Biochemist: The site on this redoxin domain-containing protein from a Gammaproteobacteria bacterium mixes exposed aromatic rings with charged side chains. How can a 63-residue minibinder cover the rings without stranding the charges?

Target: MQHKQNRSNGYLAALLLALSAFMLPANAARNMPRIAPEFTHAEAEAWLNAAPLSLRSLRGRVVLVDFWTFDCWNCYRSFPWLHSLERRHAEAPFAVIGVHTPEFEHERQKSRLLEKIEEYRLTHPIMIDNDFSYWNAVGSRYWPSFYLIDKQGMIRATFFGQTDVGSAQAHKIDAMIDTLLAE

Starting binder: MEIFFEDLDERVRVEFIRLRRNDDGFLEVYVFGRDDDDERVRYLFLIDDDGDINFISARREDR

Predicted complex (target, then binder):
Amino acid sequence: MQHKQNRSNGYLAALLLALSAFMLPANAARNMPRIAPEFTHAEAEAWLNAAPLSLRSLRGRVVLVDFWTFDCWNCYRSFPWLHSLERRHAEAPFAVIGVHTPEFEHERQKSRLLEKIEEYRLTHPIMIDNDFSYWNAVGSRYWPSFYLIDKQGMIRATFFGQTDVGSAQAHKIDAMIDTLLAE
Amino acid sequence: MEIFFEDLDERVRVEFIRLRRNDDGFLEVYVFGRDDDDERVRYLFLIDDDGDINFISARREDR
């Protein structure tokens, strides 16, 4: 039986405190469409499960970029949802691109990353981002982070944190992908 | 105050909560406390534009 996360009393307590202190518009610029920065590594050795890709070559496809690192528990907990998403869109113009940006020094080790990719059954293309160049280019801040890029290469939505099958965040991401595919 | 994370089967004795608005305008909620082994732990949640709570990370800090 795999671990399953539900909301807890800790979430409720933190929410009540947050709501009382910060009743401001959370209208951040992250919701405005912007041109997605191109992938910052073109060398073959930075790419796993695929030859090097570019966002230019992915025009016409909806792209989900997943920033992760291999010892990230919240990333691991999101993989069942990510697998279901890939199965659901296997015949659509849709791609998942993993970007592995290390949180800790040991996560820079390619041999360990290759072992974890096999362990987690990740088959989508993965770009190694040990220098944080792509992380910084998009302005990522958390593991995991998900960036939805439309068929014209524009970032249309950003999502942060663990995404479980059936969660509110999973529903939001799934719905946005359907919207972008229909455009 | 104690907070129980049912799905993680974790109980946390909360020492303090810190609120910070990040550069994107979202509210970060840090929960600092001790687990059953008296180890210092930190939880981070993010409240999104819809008011939904998203779990970002849990850290165990060494003594």

Structural biologist: We can compare binder variants with a baseline, the best design so far. All structures and binding effects here are computed, not measured.

Biochemist: What does F4E/D7E/D50S do? D7 contacts target K4 and Q5, D50 pairs with target K172, and F4 grazes target G10.

Structural biologist: Predicted affinity is essentially unchanged, so the baseline stays. All three replacements make only glancing contact, but the binder shifts and packs on target L12 and L19, perhaps compensating.

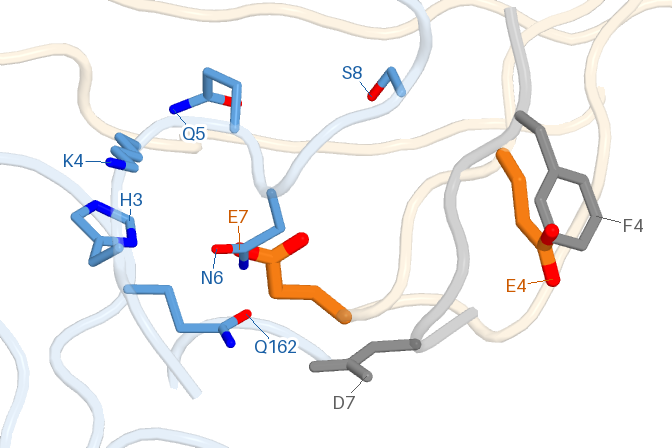
Binder D7E and F4E near target K4, Q5 and S8, with old side chains gray, new ones orange and target residues blue. Dashes in these pictures mark polar contacts in a single prediction; a bond that most other predictions lack is treated as absent in the text.

Biochemist: And I3V/D7N/L27A/E28T? Besides D7's contacts, E28 packs against and hydrogen-bonds to target Y142; I3 and L27 touch little or nothing.

Structural biologist: It scores below the baseline. No reliable binding mode emerges, so losing E28's hold is only a possible cause.

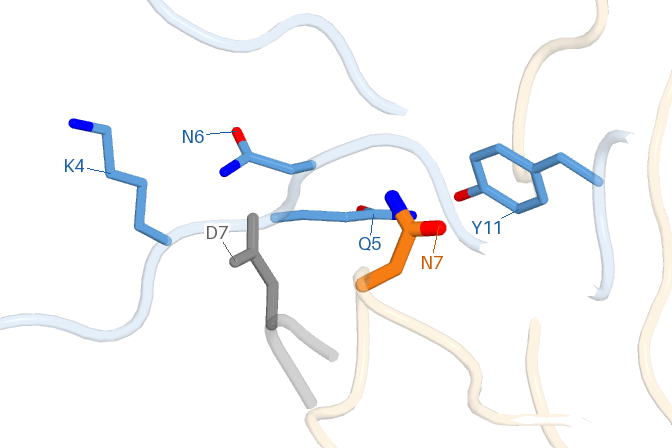
D7N, overlaid on the earlier pose, near target K4, Q5 and N6.

Biochemist: Next is N22T/I56V/S57N/R59N. N22 hydrogen-bonds to target Y142, I56 lies on target Y142 and F160, S57 brushes target N74, and R59 pairs with target E103.

Structural biologist: This is expected to enhance affinity and becomes the baseline. The binder shifts, and N57 hydrogen-bonds to target N74 and E103 and to the backbone of target W143. V56 keeps the ring contacts and adds a backbone bond to target N74. That network plausibly outweighs the bonds lost at 22 and 59.

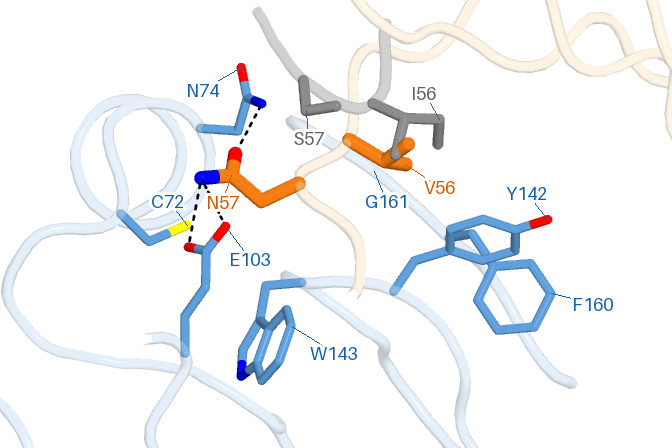
I56V and S57N among target N74, E103, Y142 and W143.

Biochemist: What about E6M/L8M/F45L/D48I? D48 forms a salt bridge with target K172, F45 rests on target L16, and the other two make fleeting contact.

Structural biologist: It is a poorer predicted binder. I48 meets target L19 and M23 in a shifted pose, while binder L46 leaves target Y142 and F160. The new hydrophobic contacts probably cannot replace that packing and the salt bridge.

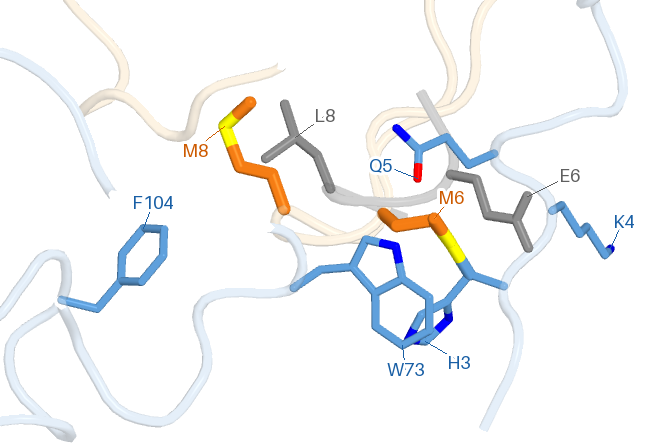
E6M and L8M near target H3 and F104, with the old binder overlaid on the new pose.

Biochemist: In I17V/V31N/I53Q/N54T, only N54 reaches the target, lightly, around F160 to Q162 and Q169.

Structural biologist: Predicted affinity falls sharply. T54 packs on target Q169, but the binder moves, separating D50 from target K172 and V56 from target N74 and F160. Polar residues at strand positions 31 and 53 may unsettle the binder's fold.

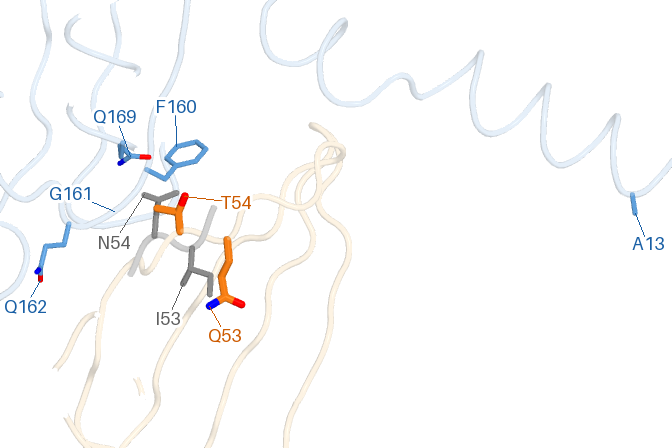
N54T and I53Q near target F160, Q162 and Q169.

Biochemist: How does R21S/E28Y/I47E fare? E28 holds target Y142, I47 skims target L16 and S20, and R21 has no lasting contact.

Structural biologist: It scores far below the baseline, with no dependable pose. Replacing E28 or charging a hydrophobic strand position could be responsible.

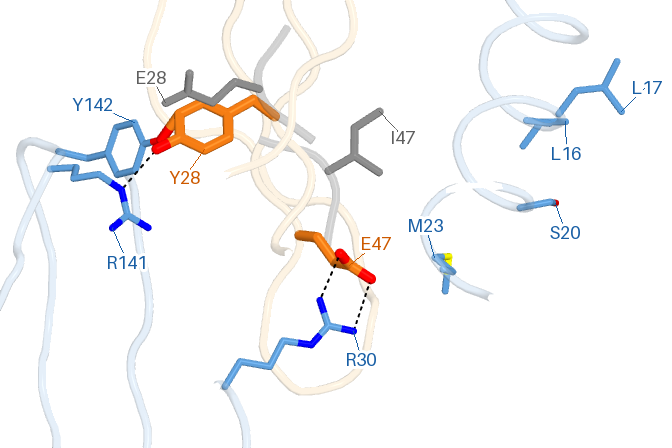
E28Y and I47E with target Y142, L16 and S20.

Biochemist: And D9R/D24E/N54Y? D24 contacts target R30 and pairs with target R141; D9 and N54 only graze the target.

Structural biologist: This is predicted to destabilize the complex greatly. The binder's placement is too uncertain for contacts to explain why.

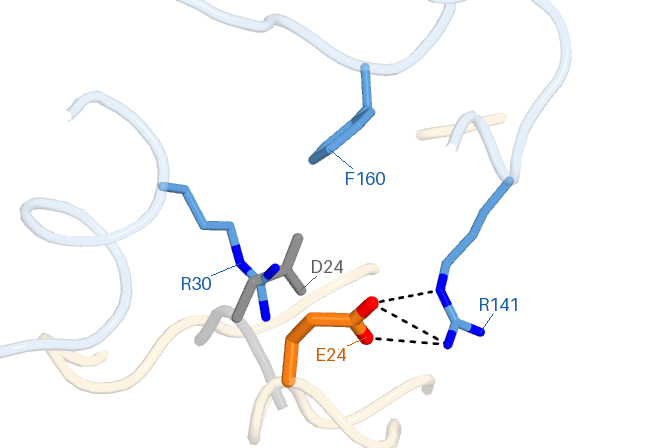
D24E near target R30, R141 and F160.

Biochemist: Then L8V/L19F/F26W/F45Y. F26 lies against target R30 and F160, F45 against target L16; L8 and L19 have little or no contact.

Structural biologist: It is expected to reduce affinity. W26 packs on target F159 and F160, and F19 on target L19 and M23, but binder D24 loses both target arginines. The larger ring may crowd that acid out.

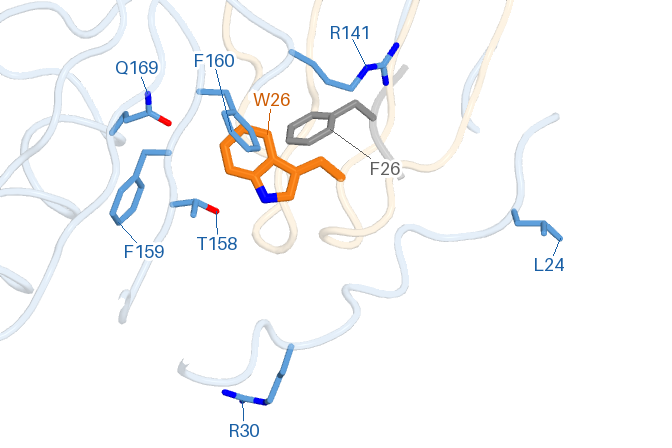
F26W among target R30, F159 and F160.

Biochemist: What of F16H/F26D/F55Y? F26 is on target R30 and F160, F55 bonds backbone to backbone with target Q162, and F16 makes no steady contact.

Structural biologist: A better predicted binder results, and all three carry forward. D26 forms a salt bridge with target R30, and Y55 keeps the backbone bond. Binder D24 gives up target R141 but packs on target F160. An acid probably suits the arginine better than a ring does.

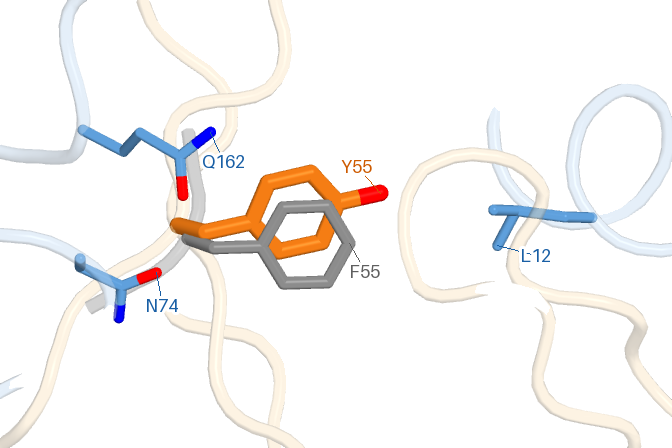
F55Y near target N74 and Q162.

Biochemist: Next, R11K/D26E/E28V. D26 has that bridge, E28 holds target Y142, and R11 is off the interface.

Structural biologist: This scores below the baseline. The longer E26 swaps target R30 for R141 and bonds to target Y142, which V28 hardly reaches. The two original acids seem to cover these partners better.

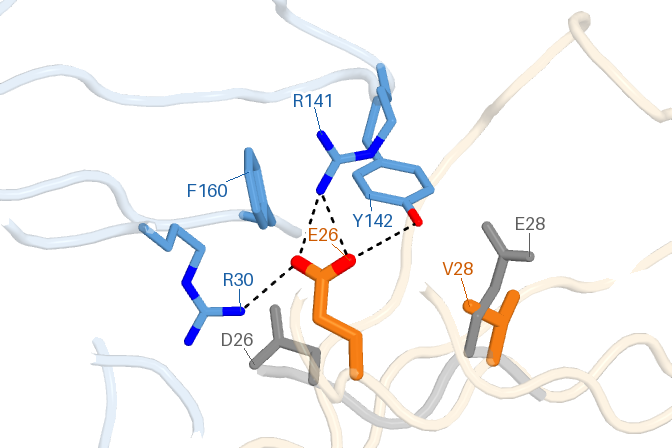
D26E and E28V among target R30, R141 and Y142.

Biochemist: And D7N/L8R/F32W/N59K? By now only N59 touches the target, faintly, at F132, R141 and W143.

Structural biologist: The mutations are predicted to stabilize the complex, giving a new baseline. N7 hydrogen-bonds to target W73 and N74, R8 packs on target W73, and K59 on target W143; W32 stays clear. Long, positively charged side chains lie well against tryptophan rings, which may contribute.

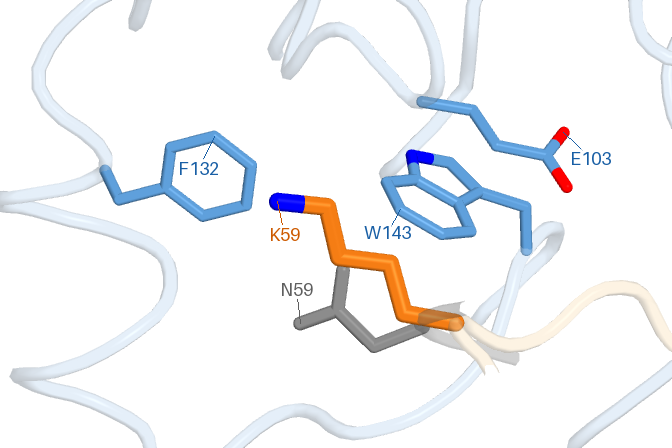
N59K near target E103, F132 and W143.

Biochemist: What about I53L/Y55G/V56I/A58W? Y55 bonds to target Q162, V56 contacts target N74, Y142 and F160, A58 sits on target Y142, and I53 brushes target L16.

Structural biologist: It is a much poorer predicted binder. The backbone bonds at 55 and 56 survive, but I56 loses target F160 and binder N7 its bond to target N74. Glycine may loosen the strand, and tryptophan may crowd the loop.

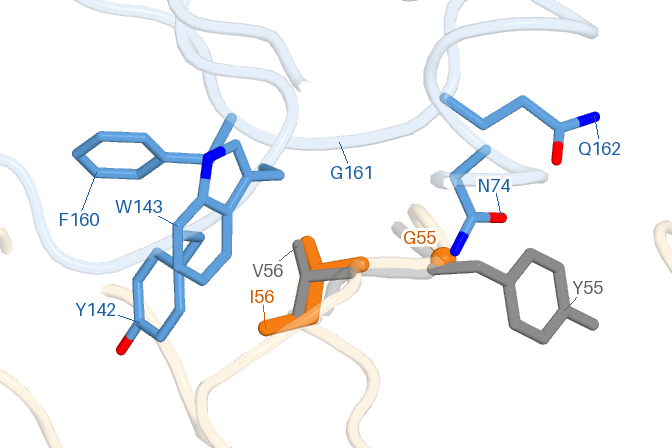
V56I and Y55G near target Y142, F160 and Q162.

Biochemist: Now D23P/D24E/L44V. D24 contacts target R30 and F160 and, in this baseline, pairs with target R141. L44 touches target Y142, and D23 nothing consistently.

Structural biologist: Affinity is expected to rise, so this becomes the baseline. E24 keeps those contacts and adds a backbone bond to target R30, while V44 withdraws. Binder K59 gains target W135 and a backbone bond with target R141. Proline may brace the loop; D24E also appeared in a much poorer variant, so context likely matters.

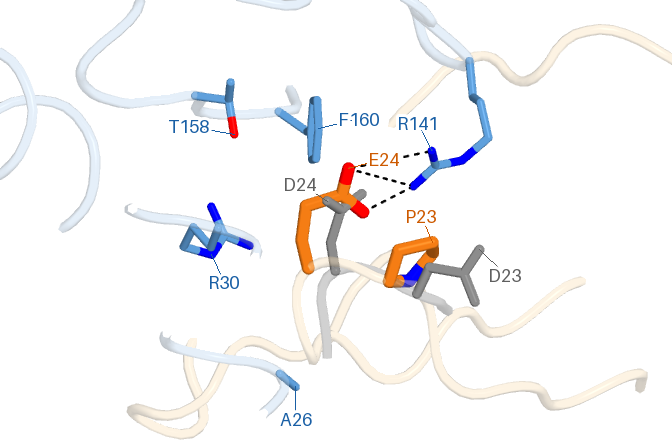
D24E and D23P near target A26, R30, R141 and F160.

Biochemist: How about E28D/Y55F/A58P/K59Y? E28 and A58 contact target Y142, Y55 bonds to target Q162, and K59 lies against target F132, W135 and W143.

Structural biologist: The variant scores below the baseline. D28 still bonds to target Y142 but no longer packs there, and binder N7 loses a hydrogen bond to target Q162. Most contacts persist, so the cause is unclear.

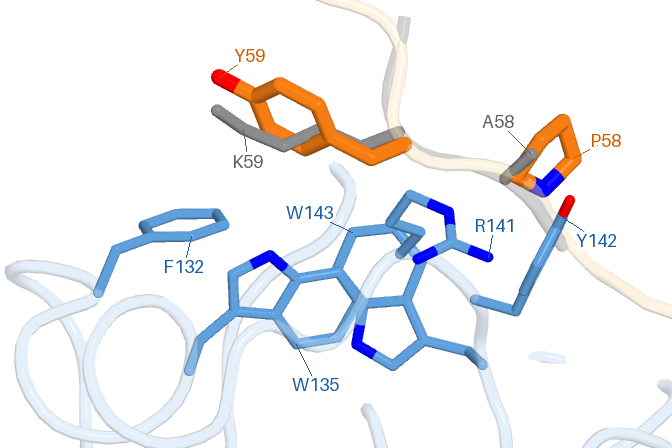
K59Y and A58P among target F132, W135, Y142 and W143.

Biochemist: And R21E/L46M/N57L? L46 spans target Y142 and F160, N57 bonds to target N74, E103 and W143, and R21 has no steady partner.

Structural biologist: These are predicted to destabilize the complex. M46 loses target F160. L57 keeps the packing and backbone bond, but its side chain cannot hydrogen-bond, probably leaving target N74 and E103 less satisfied.

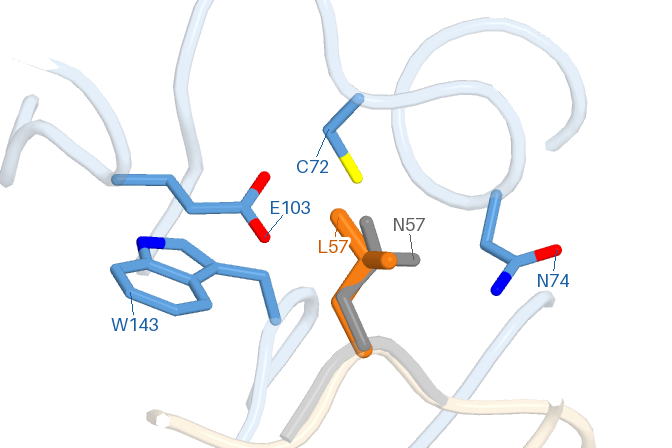
N57L near target C72, N74, E103 and W143, with the old binder overlaid on the new pose.

Biochemist: Which design is best overall?

Structural biologist: The baseline that gained D23P/D24E/L44V, a far better predicted binder than the start, with a confidently modelled interface: MEIFFENRDERVRVEHIRLRRTPEGDLEVYVWGRDDDDERVRYVFLIDDDGDINYVNAKREDR

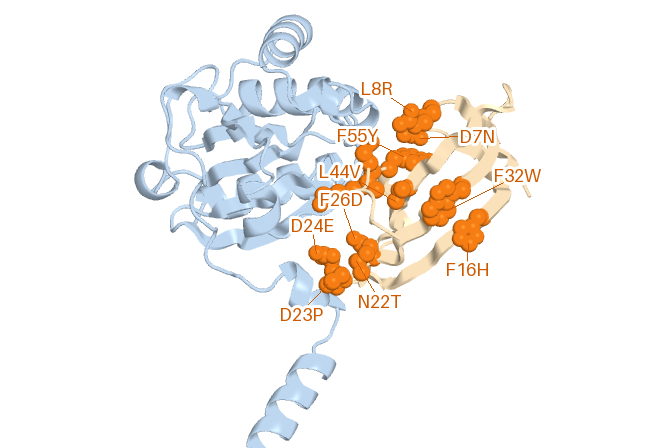
The final complex, with target pale blue, binder pale orange and side chains differing from the start as orange spheres.

Biochemist: So what does this target want?

Structural biologist: No mutation appears alone, so individual roles are inferred. The predictions favor binder L46, V56 and A58 over the target's Y142 and F160 patch, with E28 bonding to target Y142. They favor acids facing the target's positive charges: E24 at R141, D26 at R30, and D48, D50 and D52 at K172. Binder N7 and N57 supply amide hydrogen bonds around target N74, R8 and K59 lie on target tryptophans, and Y55's backbone pairs with target Q162. They lean against replacing E28, hydrophobic residues at 48 or 57, tryptophan at 26 or 58, glycine at 55, and polar substitutions in the binder's hydrophobic strand positions.